Biochemist: The target is a secretion system C-terminal sorting domain-containing protein from Brumimicrobium oceani, possibly just one domain of it: MNEDLQIKLIPNPNSGNFIFEINQANPKGSLYVYGVDGKLYYEQFVNQTQTRLDISLRNDLYLAVYKTHTEMQTTKLIIN

The starting binder is an antibody Fv: VH: QVQLVQSGAEVKKPGSSVKVSCKASGGTLHRDRISWVRQAPGQGLEWMGWIIVFIGMTNYAQKFQGRVIITADESSNTAYMELNSLKSEDTAVYYCAKENYKSNGNNKYSSDNPFEIWGQGTMVTVSS VL: DIVLTQTPLSLPVSLGDQASISCRSSQSLDDEYGDNSIHWYLQKPGQSPKLLIYKNTERASGVPDRFSGSGSGTDFTLKISRVEAEDLGVYFCSQRDSGAPYTFGAGTKLELK

Computed backbone of the complex, before any changes:
């Protein structure tokens, strides 16, 4: 393993339409989107290095969480 | 079907701490929230805080901020609530409760959910 | 915090009566999808609370159809069309509005006359 798990949201900020990118060749995990209120707004299994998403969300700051059974990474998702 | 089983009753002195456990069986705790709710004898229900088990994100009621610590261990399928600096007013039954997020059929979760599953409760008595 | 005011606090009934319990919130509980974030629980003596009605009108699994919830905005009602002995206990309304702390009404004790 030559690098740590990294995730990107492209673009960020966005309107809810973005590419979720994972730096690993054969990802098997789930993407979760939480609001700052702790509410879960979206969940999807992800098995590709790039996944196009179209999520209907209010303009706000969210927490995007990618979890496999061995790893977890988080990043901010900004909808405007 | 998930069940929540809590640790046994405790008797504590003022100024001490208590840590109550809440173990899930019949399913895995997942992206749902686990809340802690207490009920003093003859009184109503009071929410203390929640945790999202797999990420460790917490939120505490302002009344308990600084005295409560909610933690979880995903590998043991267990959540914990620790209440510090106990006072006689903290005498209560402490419940853990689980929300289940319900999909709207598109892998989207957009609604608030109730406390669907409750533990059996843990009596904590604080006596001087 | 959102304050929930339940009335009455005690509701004496005879078996077979219709019962009606009110829950009034200090703020609207209408959510962004047109649903209401109010929930109803029954706590029988010596037991944990149990979910009865969620999102104002939806019966939880196994809840008989004699229970119904209604209302909108700030005013909500739980009705029991024909009270049975198993319905006795304390009823709590609660709210889980986005960003707000969870809060509960003080409870309504449904008890025999």
């Amino acid at each position: 393993m030559n690098e740590d798990l990294q995730i990107k949201l492209i673009p960020n900020p966005n309107s809810g339409n973005f590419i979720f990118e994972i730096n690993q060749a054969n990802p098997k995990g789930s993407l979760y989107v939480y609001g700052v209120d702790g509410k879960l707004y979206y969940e999807q299994f992800v098995n590709q290095t790039q996944t196009r998403l179209d999520i209907s969300l209010r303009n706000d700051l969210y927490l995007a969480v990618y979890k496999t059974h061995t790893e977890m990474q988080t990043t901010k998702l900004i909808i405007n | 079907q998930v069940q929540l089983v809590q640790s046994g009753a405790e008797v504590k002195k003022p100024g001490s701490s208590v840590k109550v456990s809440c173990k899930a069986s019949g399913g895995t705790l997942h992206r749902d929230r686990i809340s802690w709710v207490r009920q003093a004898p003859g009184q109503g229900l009071e929410w203390m805080g929640w945790i999202i088990v797999f990420i460790g994100m917490t939120n505490y009621a302002q009344k308990f901020q600084g005295r409560v610590i909610i933690t979880a261990d995903e590998s043991s399928n267990t959540a914990y609530m620790e209440l510090n600096s106990l006072k006689s007013e903290d005498t209560a039954v402490y419940y853990c409760a689980k929300e289940n997020y319900k999909s709207n059929g598109n892998n989207k979760y957009s609604s608030d959910n109730p406390f669907e599953i409750w533990g059996q409760g843990t009596m904590v008595t604080v006596s001087s | 915090d959102i304050v929930l005011t339940q009335t009455p606090l005690s509701l004496p009934v005879s078996l077979g009566d219709q019962a009606s319990i009110s829950c009034r919130s200090s703020q609207s509980l209408d959510d962004e999808y047109g649903d209401n974030s109010i929930h109803w629980y029954l706590q029988k003596p010596g037991q944990s609370p149990k979910l009865l009605i969620y999102k104002n009108t939806e019966r939880a699994s196994g809840v008989p159809d004699r229970f119904s919830g209604s209302g909108s905005g700030t005013d909500f009602t739980l009705k029991i069309s024909r009270v049975e002995a198993e319905d006795l206990g304390v009823y709590f309304c609660s709210q889980r509005d986005s960003g707000a702390p969870y809060t509960f009404g003080a409870g309504t004790k449904l008890e025999l006359k």

Where do they meet?

Structural biologist: Mainly along target Tyr32 to Gln44, two strands joined by a loop bearing Asp37, Gly38, Lys39 and Leu40. Target Leu57, Arg58, Val65, Lys67 and Met72 also belong to the site. Numbering is sequential along each chain and follows no antibody scheme. Every structure and binding effect we discuss is computed rather than measured.

Biochemist: In the first round, where does heavy-chain Ile52Val stand relative to the starting design?

Structural biologist: Ahead in predicted binding, so it becomes the baseline, the design we build on. This CDR-H2 residue still rests against target Tyr34 and Gly38, and heavy-chain Phe54 now reaches target Met72. Some contacts disappear, including a backbone hydrogen bond between heavy-chain Asn107 and target Glu43. The smaller side chain may let CDR-H2 settle more comfortably.

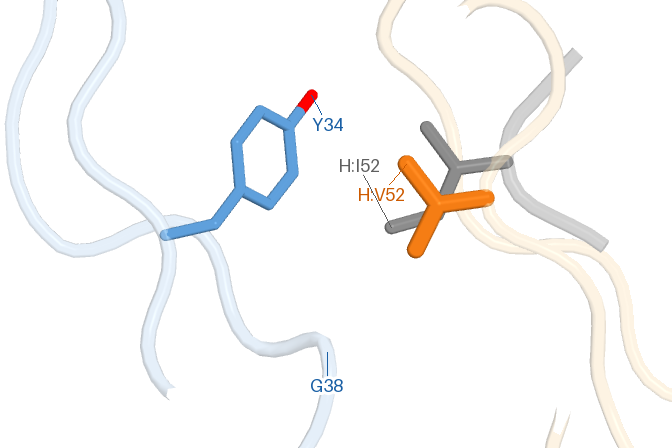
Heavy-chain Ile52Val, with the old side chain gray, the new one orange, and target Tyr34 and Gly38 blue. Only one of the repeated predictions is pictured each time, with dashes for its possible hydrogen bonds; only those that persist from model to model count as bonds in the text.

Biochemist: Is heavy-chain Arg33Asp/Tyr101Phe beneficial, detrimental or neutral?

Structural biologist: Strongly detrimental, by prediction. In the baseline, Arg33 in CDR-H1 hydrogen-bonds to the backbone of target Asp37, and Tyr101 in CDR-H3 leans on target Leu40. The variant cannot be placed reliably on the target. Repulsion between aspartates is plausible, but the two changes cannot be separated.

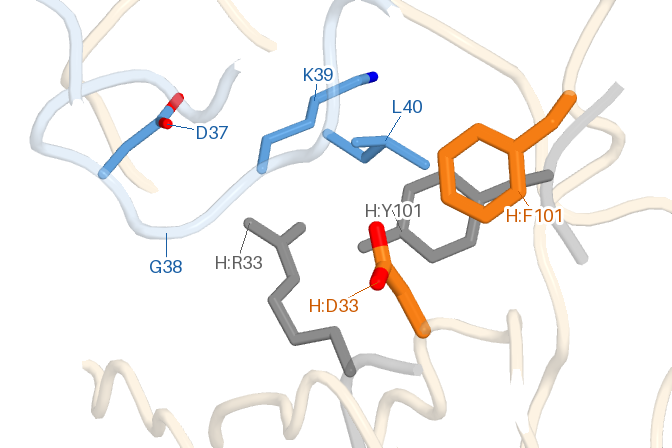
Heavy-chain Arg33Asp/Tyr101Phe beside target Asp37, Gly38, Lys39 and Leu40.

Biochemist: How should heavy-chain Lys108Leu/Tyr109Val rank against the baseline?

Structural biologist: Above it in predicted binding, and both changes are carried forward. In CDR-H3, Lys108 has no lasting contact, whereas leucine lies against target Tyr42 and Leu57. Tyr109 touches only target Tyr41; valine spans target Leu40 through Glu43 and forms a backbone hydrogen bond with Tyr41. Heavy-chain Asn107 also recovers its bond to target Glu43. Together, these nonpolar residues seem to help the loop pair with the target strand, a shape that suits beta-branched valine.

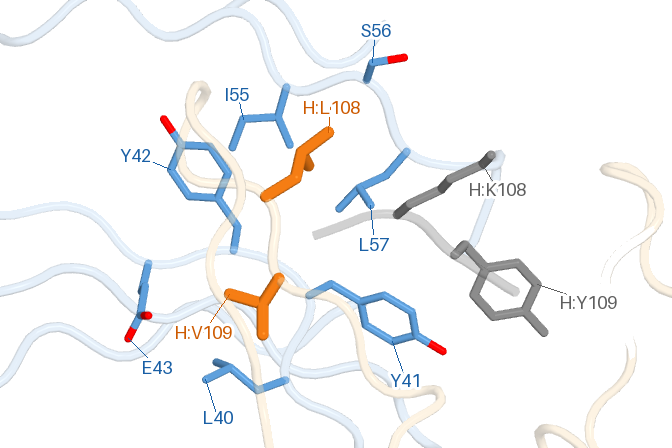
Heavy-chain Lys108Leu/Tyr109Val near target Leu40 to Glu43 and Leu57, with the old binder overlaid on the new pose.

Biochemist: What does heavy-chain Asn107Pro do to binding?

Structural biologist: It is predicted to weaken it greatly. Asparagine lies along target Tyr42, Glu43 and Gln44, bonding backbone to backbone with Glu43. Proline keeps only the Tyr42 contact, and heavy-chain Leu108 loses target Leu57. With a rigid ring and no amide hydrogen, proline probably disrupts the strand pairing.

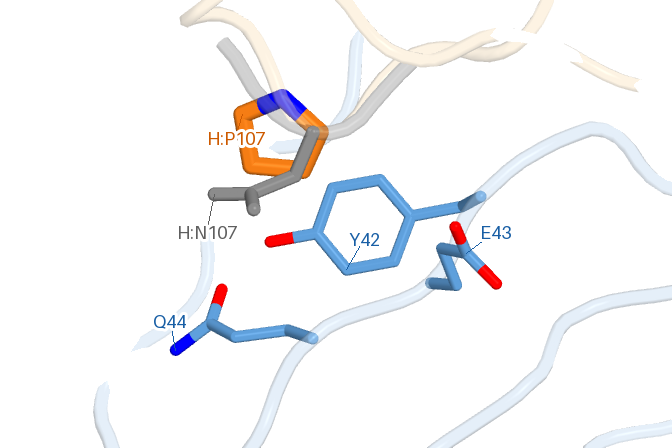
Heavy-chain Asn107Pro beside target Tyr42, Glu43 and Gln44.

Biochemist: Where does heavy-chain Asn106Tyr stand?

Structural biologist: Behind the baseline, as modelled. Either side chain at this CDR-H3 position only grazes target Tyr42, so the ring adds little, while the contact between heavy-chain Leu108 and target Leu57 is lost. The extra bulk may nudge the loop out of place.

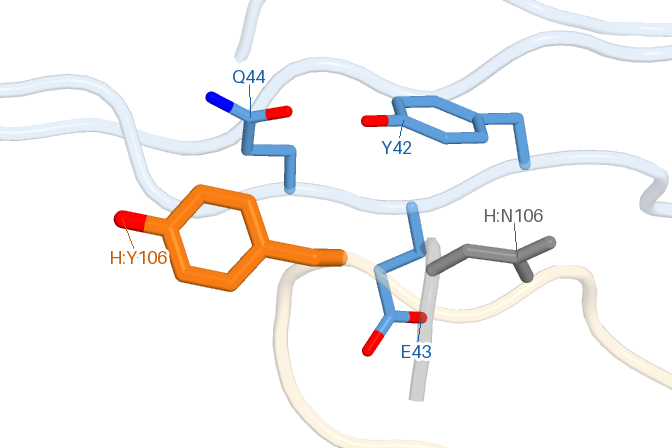
Heavy-chain Asn106Tyr near target Tyr42, Glu43 and Gln44, with the old binder overlaid on the new pose.

Biochemist: Which label fits light-chain Ser98Asn?

Structural biologist: Neutral in the prediction, so serine stays. It hydrogen-bonds from CDR-L3 to target Asp37, which asparagine merely brushes. That bond appears to be worth little, as is common when water can compete for polar groups.

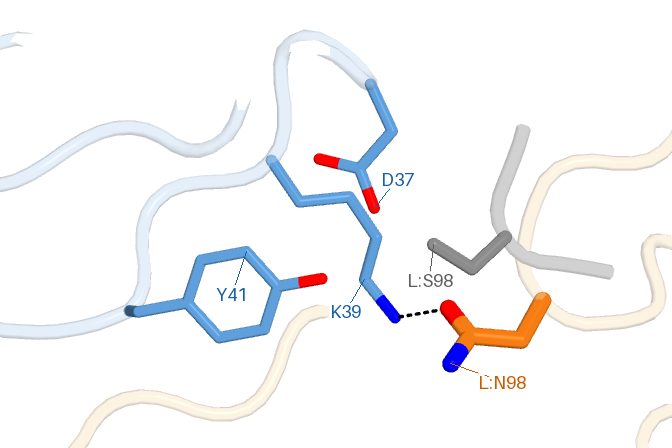
Light-chain Ser98Asn with target Asp37, Lys39 and Tyr41.

Biochemist: How does the next round, heavy-chain Tyr101Gln/Asn107Ser, rank?

Structural biologist: Below the baseline in computed binding. Gln101 stays against target Leu40 and adds a hydrogen bond to its backbone. Ser107, however, has no stable hold on the target, and heavy-chain Val109 loses target Tyr42 and Glu43. A loosened CDR-H3 could explain the decline, though neither change is tested alone.

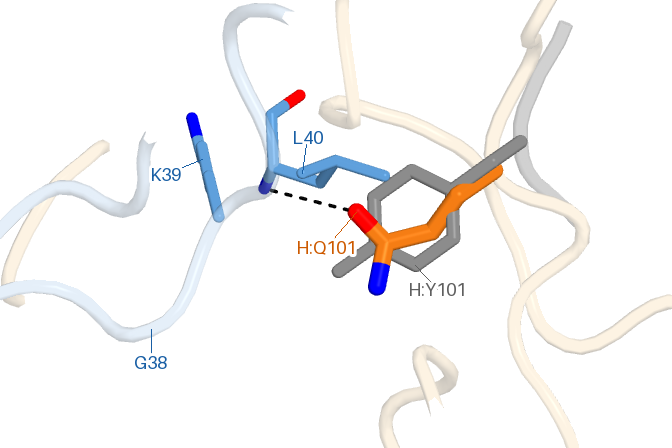
Heavy-chain Tyr101Gln beside target Gly38, Lys39 and Leu40.

Biochemist: What happens to binding with heavy-chain Val52Gly/Asn107Gln?

Structural biologist: It is expected to weaken sharply. Without a side chain, Gly52 leaves target Tyr34 and hardly reaches Gly38. Gln107 trades target Glu43 and Gln44 for Ser56, while heavy-chain Asn106 takes over the backbone bond to Glu43. Heavy-chain Arg31 also loses target Tyr32 and Tyr34. A cavity under CDR-H2, a shifted CDR-H3 or both may be responsible.

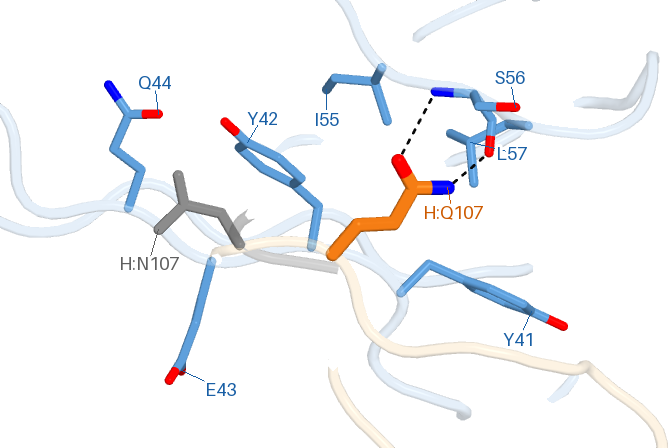
Heavy-chain Asn107Gln with target Tyr41 to Gln44 and Ile55 to Leu57.

Biochemist: Where does heavy-chain Tyr101Leu stand against the baseline?

Structural biologist: Level in predicted binding, and tyrosine is retained. Both side chains sit against target Leu40, which suggests that nonpolar contact suffices here, without a ring or hydroxyl.

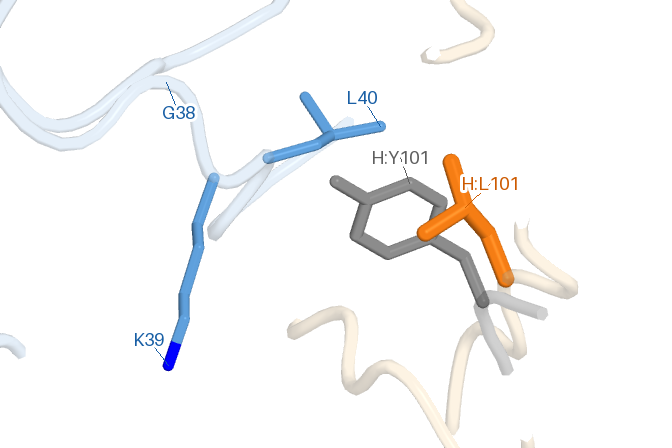
Heavy-chain Tyr101Leu beside target Gly38, Lys39 and Leu40.

Biochemist: Would you call heavy-chain Phe54Leu beneficial, detrimental or neutral?

Structural biologist: Beneficial, as computed, and it joins the baseline. This CDR-H2 residue keeps target Tyr32, Val65, Lys67 and Met72 but gives up Tyr34. The salt bridge from heavy-chain Glu74 to target Lys67 is among the other losses. Leucine may fit this largely nonpolar patch more easily, but the contacts alone do not explain the gain.

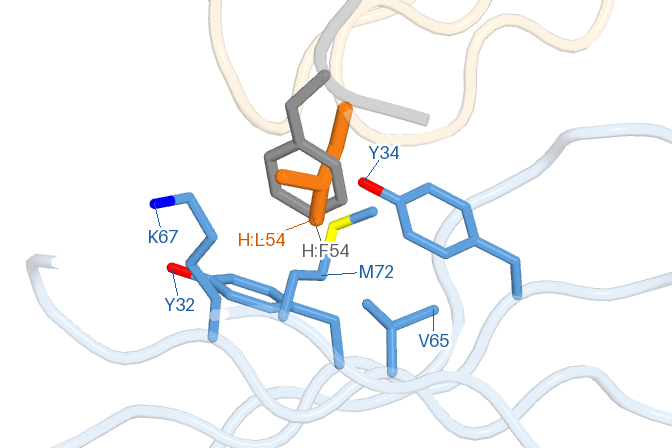
Heavy-chain Phe54Leu among target Tyr32, Tyr34, Val65, Lys67 and Met72.

Biochemist: How should heavy-chain Asn104Leu/Asn107Gly be ranked?

Structural biologist: About level with the baseline by prediction, so neither is adopted. Position 104 in CDR-H3 has no persistent target contact either way. Gly107 sheds the contacts with target Tyr42 and Gln44 but preserves the backbone bond to Glu43. That suggests the main chain matters more than the side chain at 107.

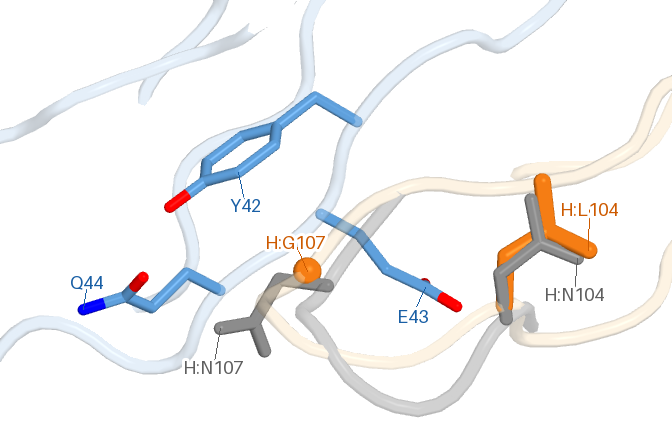
Heavy-chain Asn104Leu/Asn107Gly with target Tyr42, Glu43 and Gln44.

Biochemist: What does light-chain Arg96Tyr do?

Structural biologist: Nothing notable; modelled binding holds steady, and arginine stays. Its positive charge in CDR-L3 sits near that of target Lys39, whereas tyrosine rests against the lysine. Removing like charges sounds attractive, but this pair apparently costs little.

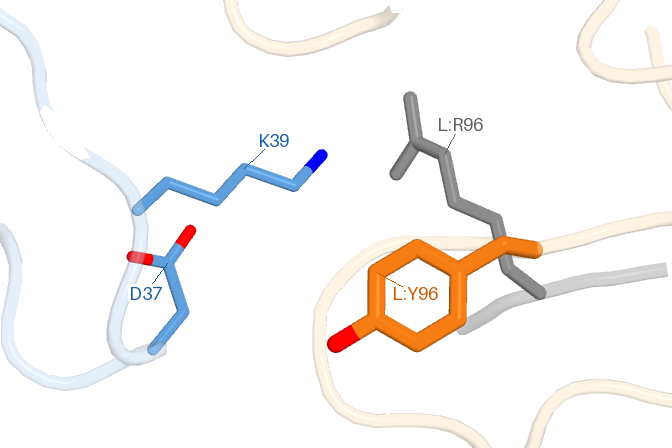
Light-chain Arg96Tyr beside target Asp37 and Lys39.

Biochemist: Where does heavy-chain Arg31Gly come out?

Structural biologist: Far behind the baseline in predicted binding. This CDR-H1 arginine lies across target Tyr32 and Leu40, forms a salt bridge with Glu43, and hydrogen-bonds through its backbone to Tyr34. Glycine only skims Tyr32, Tyr34 and Leu40, and new contacts elsewhere do not compensate. Both arginine's length and its charge probably count.

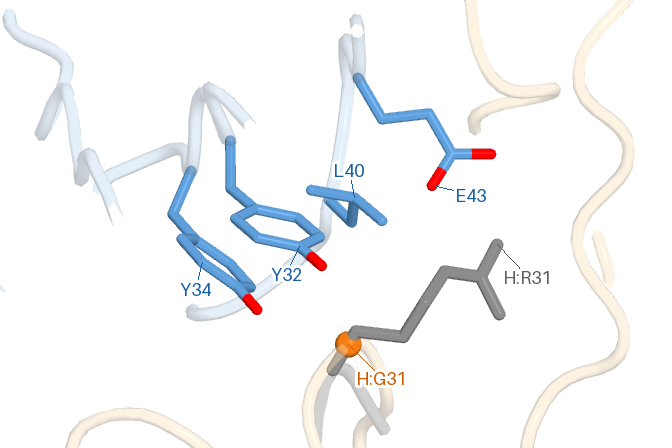
Heavy-chain Arg31Gly with target Tyr32, Tyr34, Leu40 and Glu43.

Biochemist: Which label does heavy-chain Val52Thr get?

Structural biologist: Detrimental, according to the prediction. Threonine keeps target Tyr34 and replaces valine's nonpolar contact at Gly38 with a hydrogen bond to that backbone. Heavy-chain Glu74 regains its salt bridge, but heavy-chain Ile55 loses target Val65. Since threonine and valine are similar in shape, stripping water from the hydroxyl may cost more than the new bond returns.

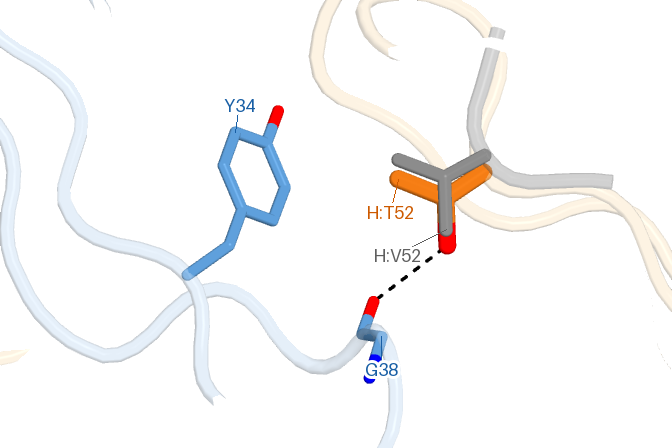
Heavy-chain Val52Thr beside target Tyr34 and Gly38.

Biochemist: How does heavy-chain Arg31Tyr/Asn107Met rank?

Structural biologist: Far below the baseline in computed binding. Tyr31 still touches target Leu40 and Glu43, but a hydrogen bond replaces the salt bridge. Met107 reaches target Ile55 and Leu57 and abandons the backbone bond to Glu43. Heavy-chain Leu54 also loses target Val65 and Met72. Both changes plausibly loosen the hold on Glu43, so neither takes the blame alone.

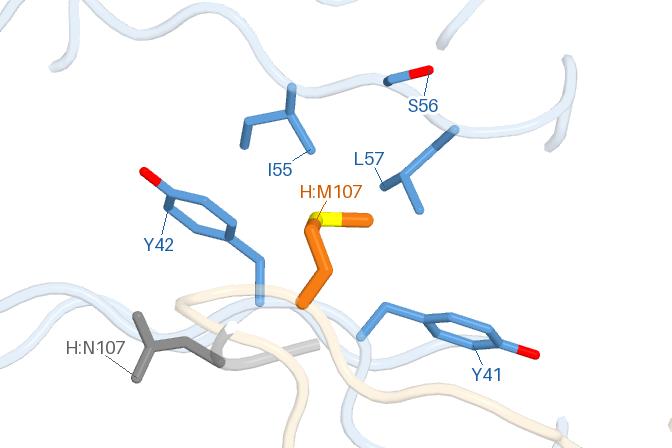
Heavy-chain Asn107Met near target Tyr42, Ile55 and Leu57, with the old binder overlaid on the new pose.

Biochemist: Which design is best overall?

Structural biologist: Heavy-chain Ile52Val/Phe54Leu/Lys108Leu/Tyr109Val, with the light chain unchanged. It is predicted to bind far better than the start, with a confidently modelled interface. Its sequence is: VH: QVQLVQSGAEVKKPGSSVKVSCKASGGTLHRDRISWVRQAPGQGLEWMGWIVVLIGMTNYAQKFQGRVIITADESSNTAYMELNSLKSEDTAVYYCAKENYKSNGNNLVSSDNPFEIWGQGTMVTVSS VL: DIVLTQTPLSLPVSLGDQASISCRSSQSLDDEYGDNSIHWYLQKPGQSPKLLIYKNTERASGVPDRFSGSGSGTDFTLKISRVEAEDLGVYFCSQRDSGAPYTFGAGTKLELK

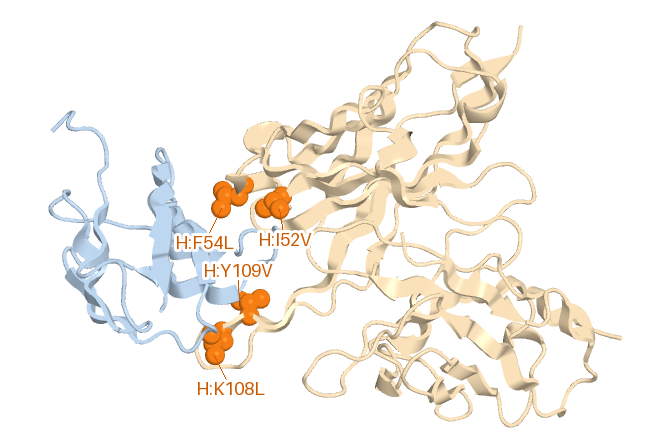
The final complex, with the target pale blue, the binder pale orange, and side chains that differ from the start as orange spheres.

Biochemist: So what does this target want from a binder?

Structural biologist: The predictions favor three heavy-chain features. One is arginine at 31, spanning target Tyr32 and Leu40 and pairing with Glu43. Another is modest aliphatic side chains in CDR-H2: valine at 52 against target Tyr34 and Gly38, and leucine at 54 against Val65 and Met72. The third is a CDR-H3 whose backbone pairs with target Tyr41 and Glu43, with Asn107 followed by the Leu108 and Val109 combination.

They tolerate leucine at heavy-chain 101, glycine at 107 alongside leucine at 104, and the changes at light-chain 96 and 98. In the heavy chain, they disfavor glycine at 31, polar threonine at 52, bulky tyrosine at 106 and proline at 107. Paired changes also argue, less directly, for keeping Arg33, leaving a side chain at 52, and avoiding residues at 107 that draw it away from the target strand.